Edits to a minibinder against a Burkholderia ubonensis YadA-like protein

The target was a YadA-like family protein from Burkholderia ubonensis.

Target sequence: MNVAPGMNPTDAVNMSQLSAVQSNMNQVARRAYSGIAGAAALTMIPEVDPGKTLSVGFGTAGYQGYQAVAIGFTARITNNLKIKGGVAINGAGGNTYGAGASYQW

Starting binder sequence: SNFGFADLSKEQQEALLRVAETLKELAPDIAEALEEAVAEILKETGESKEEIEKMLERVEEIVEEIMESIVDNILDQLQSNS

Folding the sequences together gives this model.
Amino acid sequence: MNVAPGMNPTDAVNMSQLSAVQSNMNQVARRAYSGIAGAAALTMIPEVDPGKTLSVGFGTAGYQGYQAVAIGFTARITNNLKIKGGVAINGAGGNTYGAGASYQW
Amino acid sequence: SNFGFADLSKEQQEALLRVAETLKELAPDIAEALEEAVAEILKETGESKEEIEKMLERVEEIVEEIMESIVDNILDQLQSNS
Repeated sequence: MNVAPGMNPTDAVNMSQLSAVQSNMNQVARRAYSGIAGAAALTMIPEVDPGKTLSVGFGTAGYQGYQAVAIGFTARITNNLKIKGGVAINGAGGNTYGAGASYQW
Repeated sequence: SNFGFADLSKEQQEALLRVAETLKELAPDIAEALEEAVAEILKETGESKEEIEKMLERVEEIVEEIMESIVDNILDQLQSNS
């Protein structure tokens, strides 16, 4: 590995490995930022109001230049039990989904 | 049947179509997650195994009905070429 200051085949391979690592890191960052936008979009969907049984809504959010759109629902199963679910899509090619439930007494 | 999205831009309508299709594709995963959460909650309240199973069946039925009704209504309204 220890040759004259000029380039050699081993140096080119090491630079290719560094470029691949940087590309992978950039891809991971894009997926993470898009996922954050998706999660945020899901949080913006309003819940079902008192006296209503079913709610469907939309949310949108952005994070670090990435946007996401979400659709979700909340359903009142009993007077004490609600469920919710939804999905978000983002511009970086990922899906986020979530589900939740609450019991109130 | 009463979902109205006529005031949305074409880009917004396309995004809604994609997210509705994604919701339909992920419905089994959402139902499974909801069933796990409901079972955990009802175990904490002391409900019987029979009551828990009854509620899990209702959760599955509701999720299936919601997905079929909402997704189909959204798709119909966006694809109607009104």

Every structure and effect described here was predicted by computation, not measured.

(1) The starting binder served as the first template, and the edit A15→M, in helix 1, left predicted binding essentially unchanged. M15 lay against target V69 and I89, whereas the template could not be placed reliably on the target. These contacts brought no clear advantage, and the template was kept.

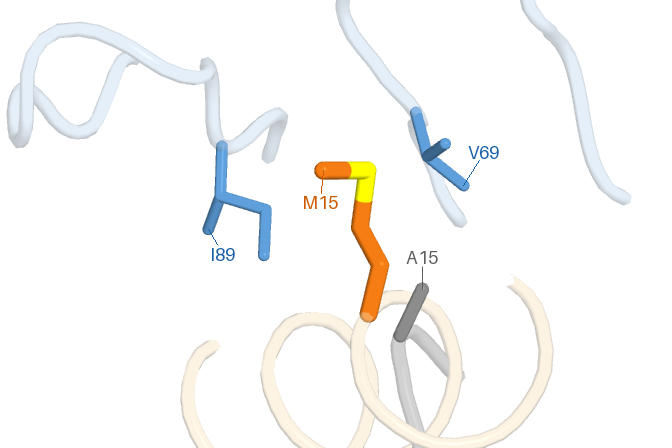
A15→M with target V69 and I89, showing the old side chain in gray, the new one in orange and target residues in blue. Only one of the repeated predictions is pictured each time, with dashes for its possible hydrogen bonds; some don't hold up in repeat predictions, and the text doesn't count them.

(2) V19→N in helix 1 and I66→W in helix 2 were together predicted to be harmful. Neither template nor variant had a dependable placement, so contacts could not explain the result.

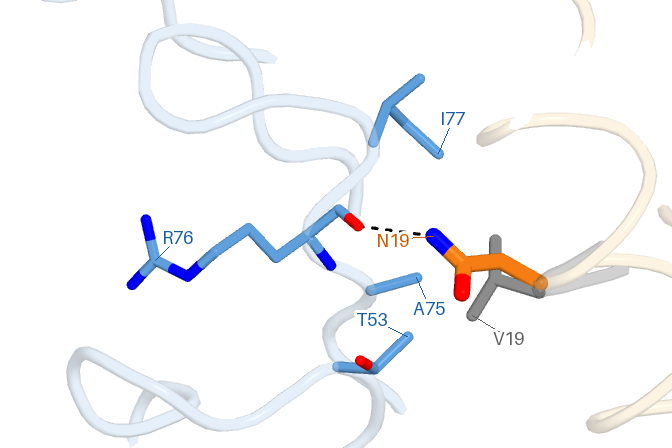
V19→N with target T53, A75, R76 and I77, the old binder superimposed on the new pose.

(3) I30→F, in helix 1, reduced predicted binding. The binder's position again remained uncertain, leaving the cause unknown.

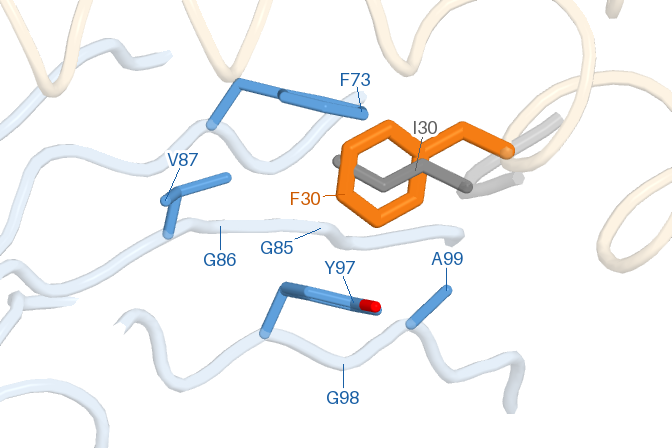
I30→F with target F73, G86, V87 and Y97.

(4) The loop edit A6→S, combined with A15→M, L16→A and A37→Q in helix 1, improved predicted binding. The binder now took a defined position, with Q37 hydrogen-bonded to the backbone of target A99 and A101 and resting on G100. M15 met target V69 and I89, A16 grazed target F58, and S6 made no consistent contact. Glutamine's amide suits exposed strand backbone, while methionine suits a nonpolar patch. A15→M alone had not sufficed, and no single edit could be credited. This variant became the template.

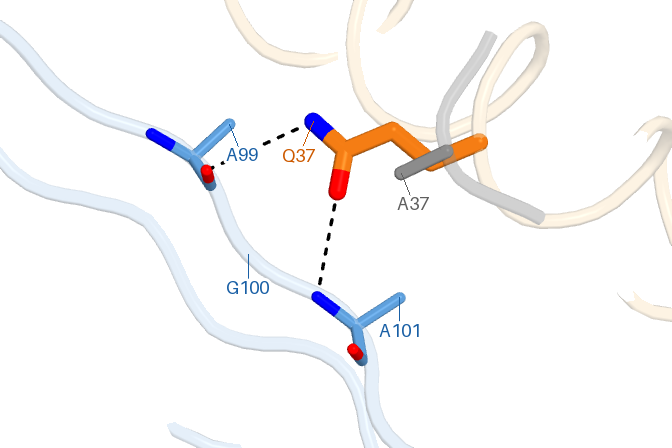
A37→Q with target A99, G100 and A101.

(5) Predicted binding was reduced by L23→M and A33→V in helix 1. In the template, L23 sat against target I71, G86 and V87, and A33 lightly touched target A99. The variant lost its defined position, perhaps because the longer methionine or the bulkier valine fitted poorly against the strands.

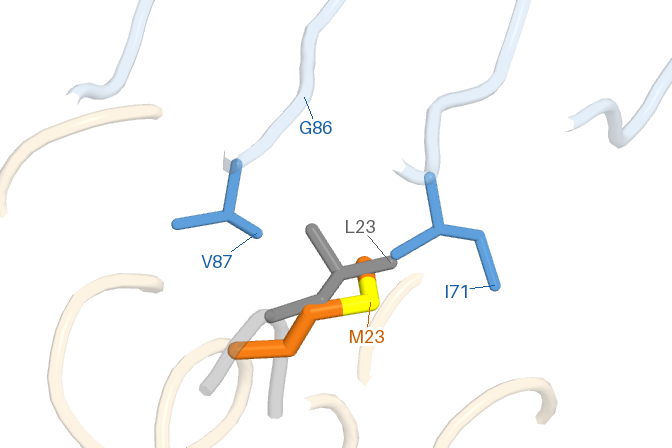
L23→M with target I71, G86 and V87.

(6) The helix 1 pair L34→N and I41→E was predicted to be harmful. L34 had covered target F73, I83, A99 and G100, and I41 had met target A101 and Y103. The variant could not be placed with confidence. An amide and a carboxylate are costly to bury, and probably suited this largely nonpolar surface poorly.

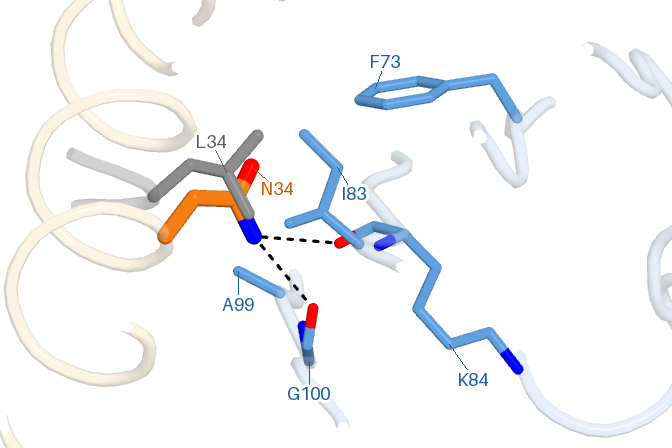
L34→N with target F73, I83, A99 and G100.

(7) With L23→F and Q37→N, predicted binding was reduced. No reliable arrangement replaced the contacts of L23 with target I71, G86 and V87, or the hydrogen bonds of Q37 to target A99 and A101. Phenylalanine may have been too bulky, or asparagine, one methylene shorter than glutamine, may have fallen short of the backbone.

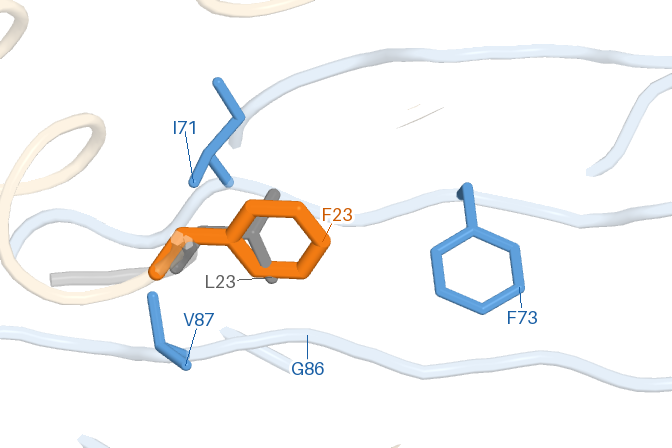
L23→F with target I71, F73, G86 and V87.

(8) L34→V in helix 1 and M55→E in helix 2 were predicted to be very harmful. L34 had occupied the patch around target F73 and I83, while M55 had only brushed target I77 and T78. The variant's placement was uncertain. Valine is nonpolar but may have lacked leucine's reach, although the new charge at position 55 could also have contributed.

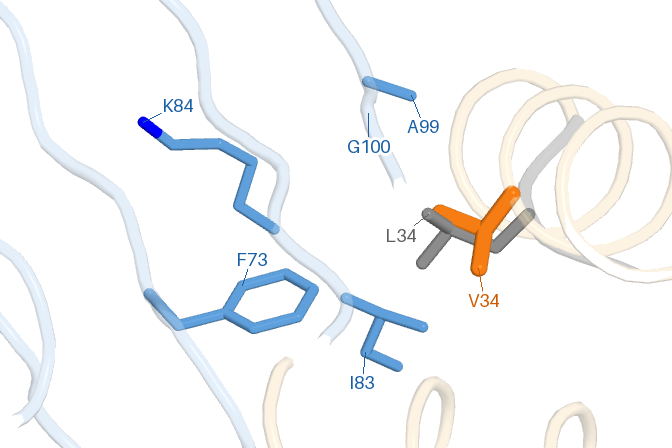
L34→V with target F73, I83, A99 and G100.

(9) A variant carrying L26→H, I30→K and V38→I in helix 1 and I62→M in helix 2 had greatly reduced predicted binding. L26 had contacted target V87 and Y97, and I30 had contacted target F73, G86 and Y97, whereas V38 and I62 were marginal. No trustworthy arrangement emerged. Placing histidine and charged lysine over this aromatic patch was a plausible cause, though neither edit was tested alone.

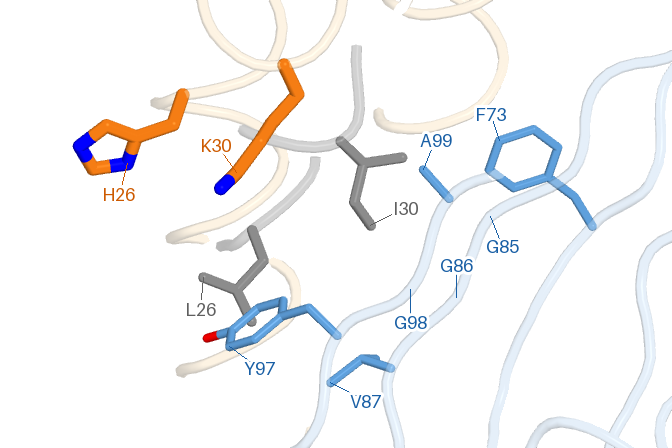
I30→K and L26→H with target F73, G86, V87 and Y97.

(10) The adjacent edits T22→V and L23→I reduced predicted binding. T22 had rested on target V87, I89 and N95, beside the L23 site, and the variant had no well-defined position. Although both edits preserved size, losing threonine's hydroxyl or moving leucine's branch nearer the backbone may have disturbed the fit.

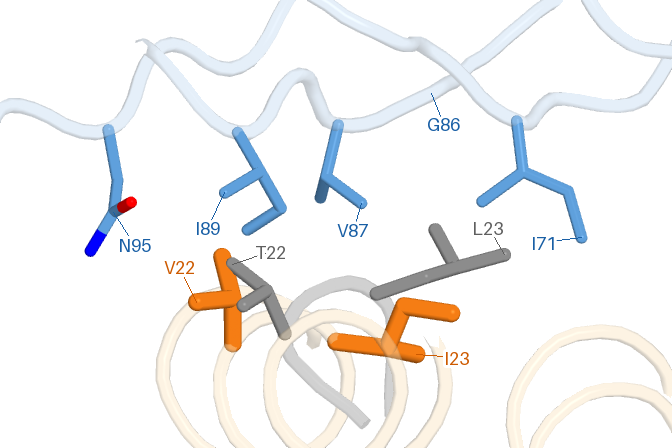
T22→V and L23→I with target I71, G86, V87, I89 and N95.

(11) M55→A, in helix 2, was predicted to be helpful. Methionine had skimmed target I77 and T78, and alanine skimmed only I77. New contacts appeared elsewhere, between binder L42 and target L81 and Y103, and between binder R58 and target I77. Removing a long, marginally engaged side chain may have let this end of the binder settle closer. The variant was carried forward as the template.

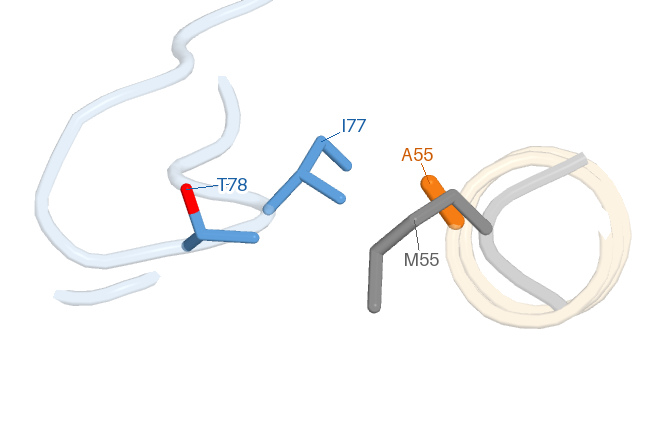
M55→A with target I77 and T78.

(12) Predicted binding was sharply reduced by V19→F, L26→A, I41→K and I62→P. In the template, V19 met target F58, V69, A70, I71 and I89. L26 lay on target V87 and Y97, I41 on target A101 and Y103, and I62 on target A75. The variant could not be positioned reliably. Crowding at 19, lost nonpolar surface at 26, a charge at 41 and a proline within helix 2 were all possible causes.

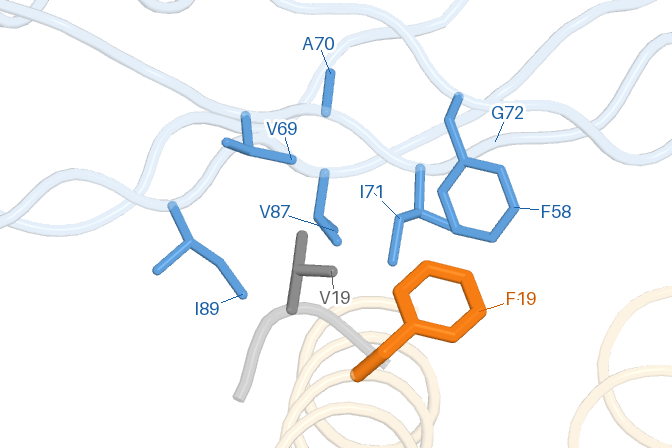
V19→F with target F58, V69, A70, I71 and I89.

(13) M15→R, L23→V, L34→N and I41→A, all in helix 1, were predicted to be strongly harmful. R15 lost methionine's contacts with target V69 and I89, A41 no longer reached target A101 and Y103, and V23 retained only target V87. N34 kept target I83 but exchanged F73 and A99 for hydrogen bonds to the backbone of K84 and G100. Elsewhere in the binder, Q37 and V63 gained contacts while R18 and V19 lost some. The added hydrogen bonds apparently could not offset the lost nonpolar packing.

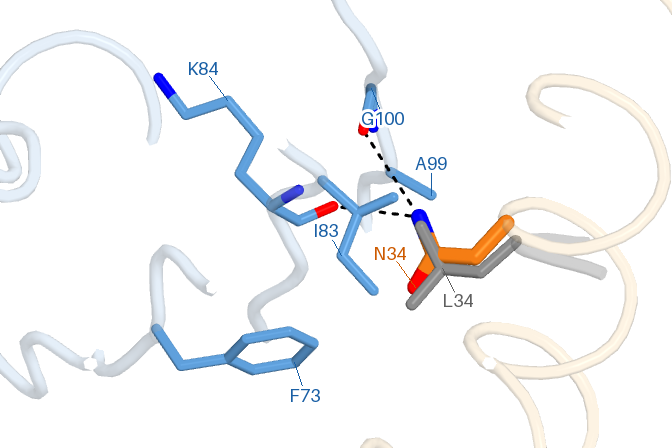
L34→N with target F73, I83, K84, A99 and G100.

(14) In helix 2, D72→E and I74→V greatly reduced predicted binding. Position 72 had no consistent target contact before or after. V74 lost isoleucine's contact with target F58, and binder I70 separated from target V56. This suggested that nonpolar packing near the end of helix 2 mattered, although an indirect effect of E72 could not be excluded.

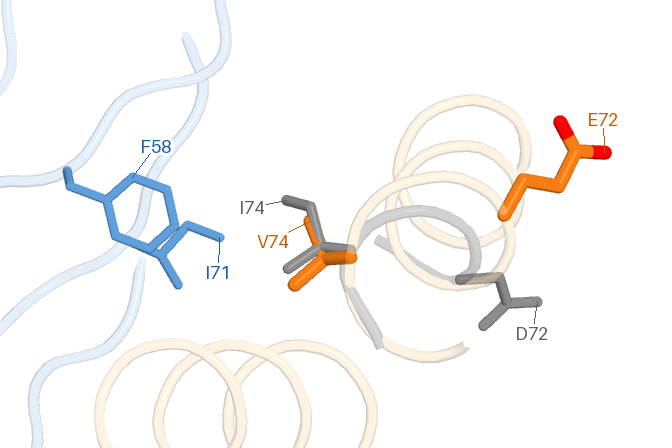
I74→V and D72→E with target F58 and I71.

(15) The combination of R18→M and I74→P was predicted to be very harmful. M18 preserved arginine's contact with target I89, and binder I41 gained target L81, but binder positions 74 and 19 both lost target F58. Proline may have distorted helix 2 and, like valine, offered less reach than isoleucine.

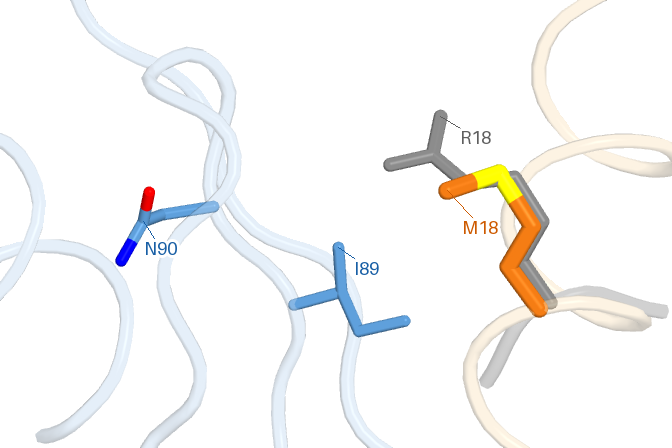
R18→M with target I89 and N90.

(16) V19→A in helix 1 and I52→V in helix 2 improved predicted binding. Of valine's partners, A19 kept only target I71, and position 52 had no steady contact in either form. Binder L8 now reached target F58, while Q12 hydrogen-bonded to target Q67 and lay against V69. Binder T22, L26 and D29 lost target I89, V87 and Y97, respectively. The smaller residue at 19 may have let the start of helix 1 approach the strands, but the edits were not separated. This variant became the template.

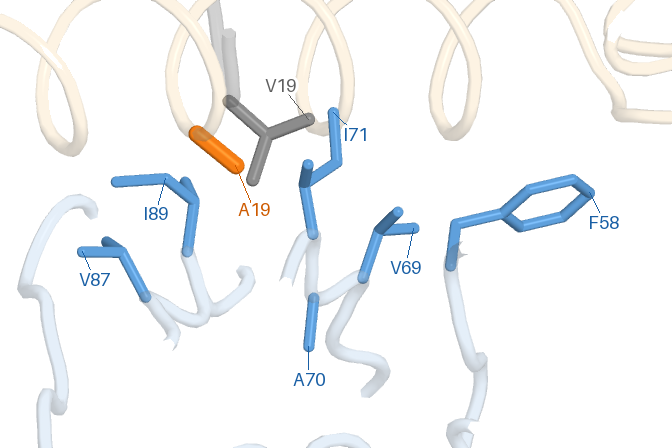
V19→A with target F58, V69, A70, I71 and I89.

(17) V59→T, in helix 2, was predicted to be harmless but brought no gain. V59 had lain against target I77 and I83, which T59 only grazed. Threonine's similar shape may explain why its hydroxyl was tolerated. The template was kept.

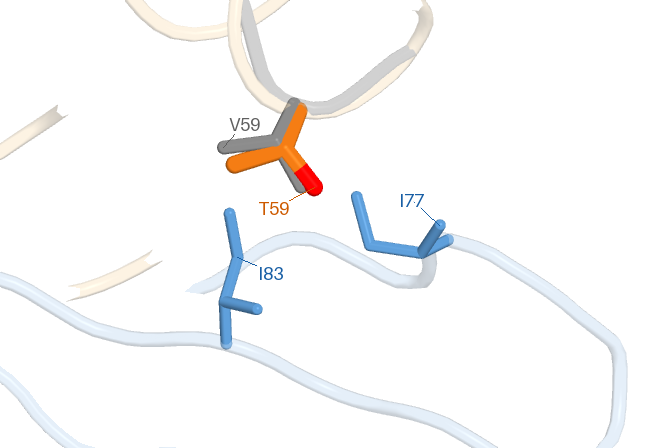
V59→T with target I77 and I83.

The best design overall was variant 16, carrying A6→S, A15→M, L16→A, V19→A, A37→Q, I52→V and M55→A. Its predicted binding was greatly improved over the start, and its interface was modelled with confidence.

Final binder sequence: SNFGFSDLSKEQQEMALRAAETLKELAPDIAEALEEQVAEILKETGESKEEVEKALERVEEIVEEIMESIVDNILDQLQSNS

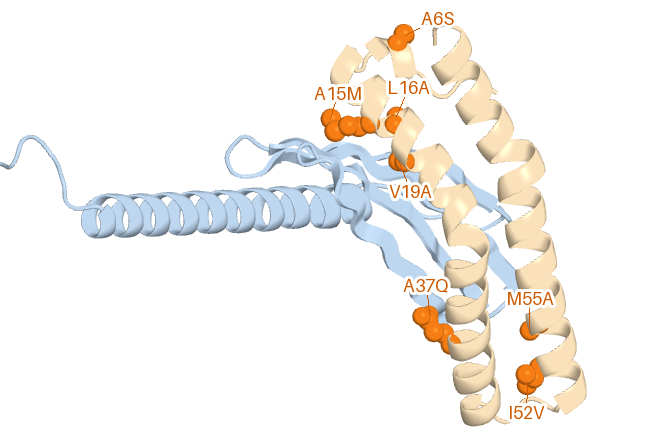
The final complex, with the target in pale blue, the binder in pale orange and side chains that differ from the start as orange spheres.

The predictions favored a binder that laid a mostly nonpolar helical face across the target's strands. Helix 1 carried much of the interface, with M15 on target V69 and I89, L23 on target I71, G86 and V87, L26 on target Y97, I30 and L34 on target F73, and I41 and L42 on target Y103. Glutamines supplied the hydrogen bonds, Q12 to target Q67 and Q37 to the backbone of target A99 and A101. Helix 2 added nonpolar contacts through I62, I66, I70 and I74, while position 59 accepted valine or threonine.

The predictions also favored alanine over methionine at binder position 55 and, less certainly, a small residue at 19. They disfavored variants that put polar or charged residues at 26, 30, 34 or 41, replaced L23, shortened L34, Q37 or I74, or introduced proline into helix 2. These cautions all came from combined edits, so the share of each position remained an inference.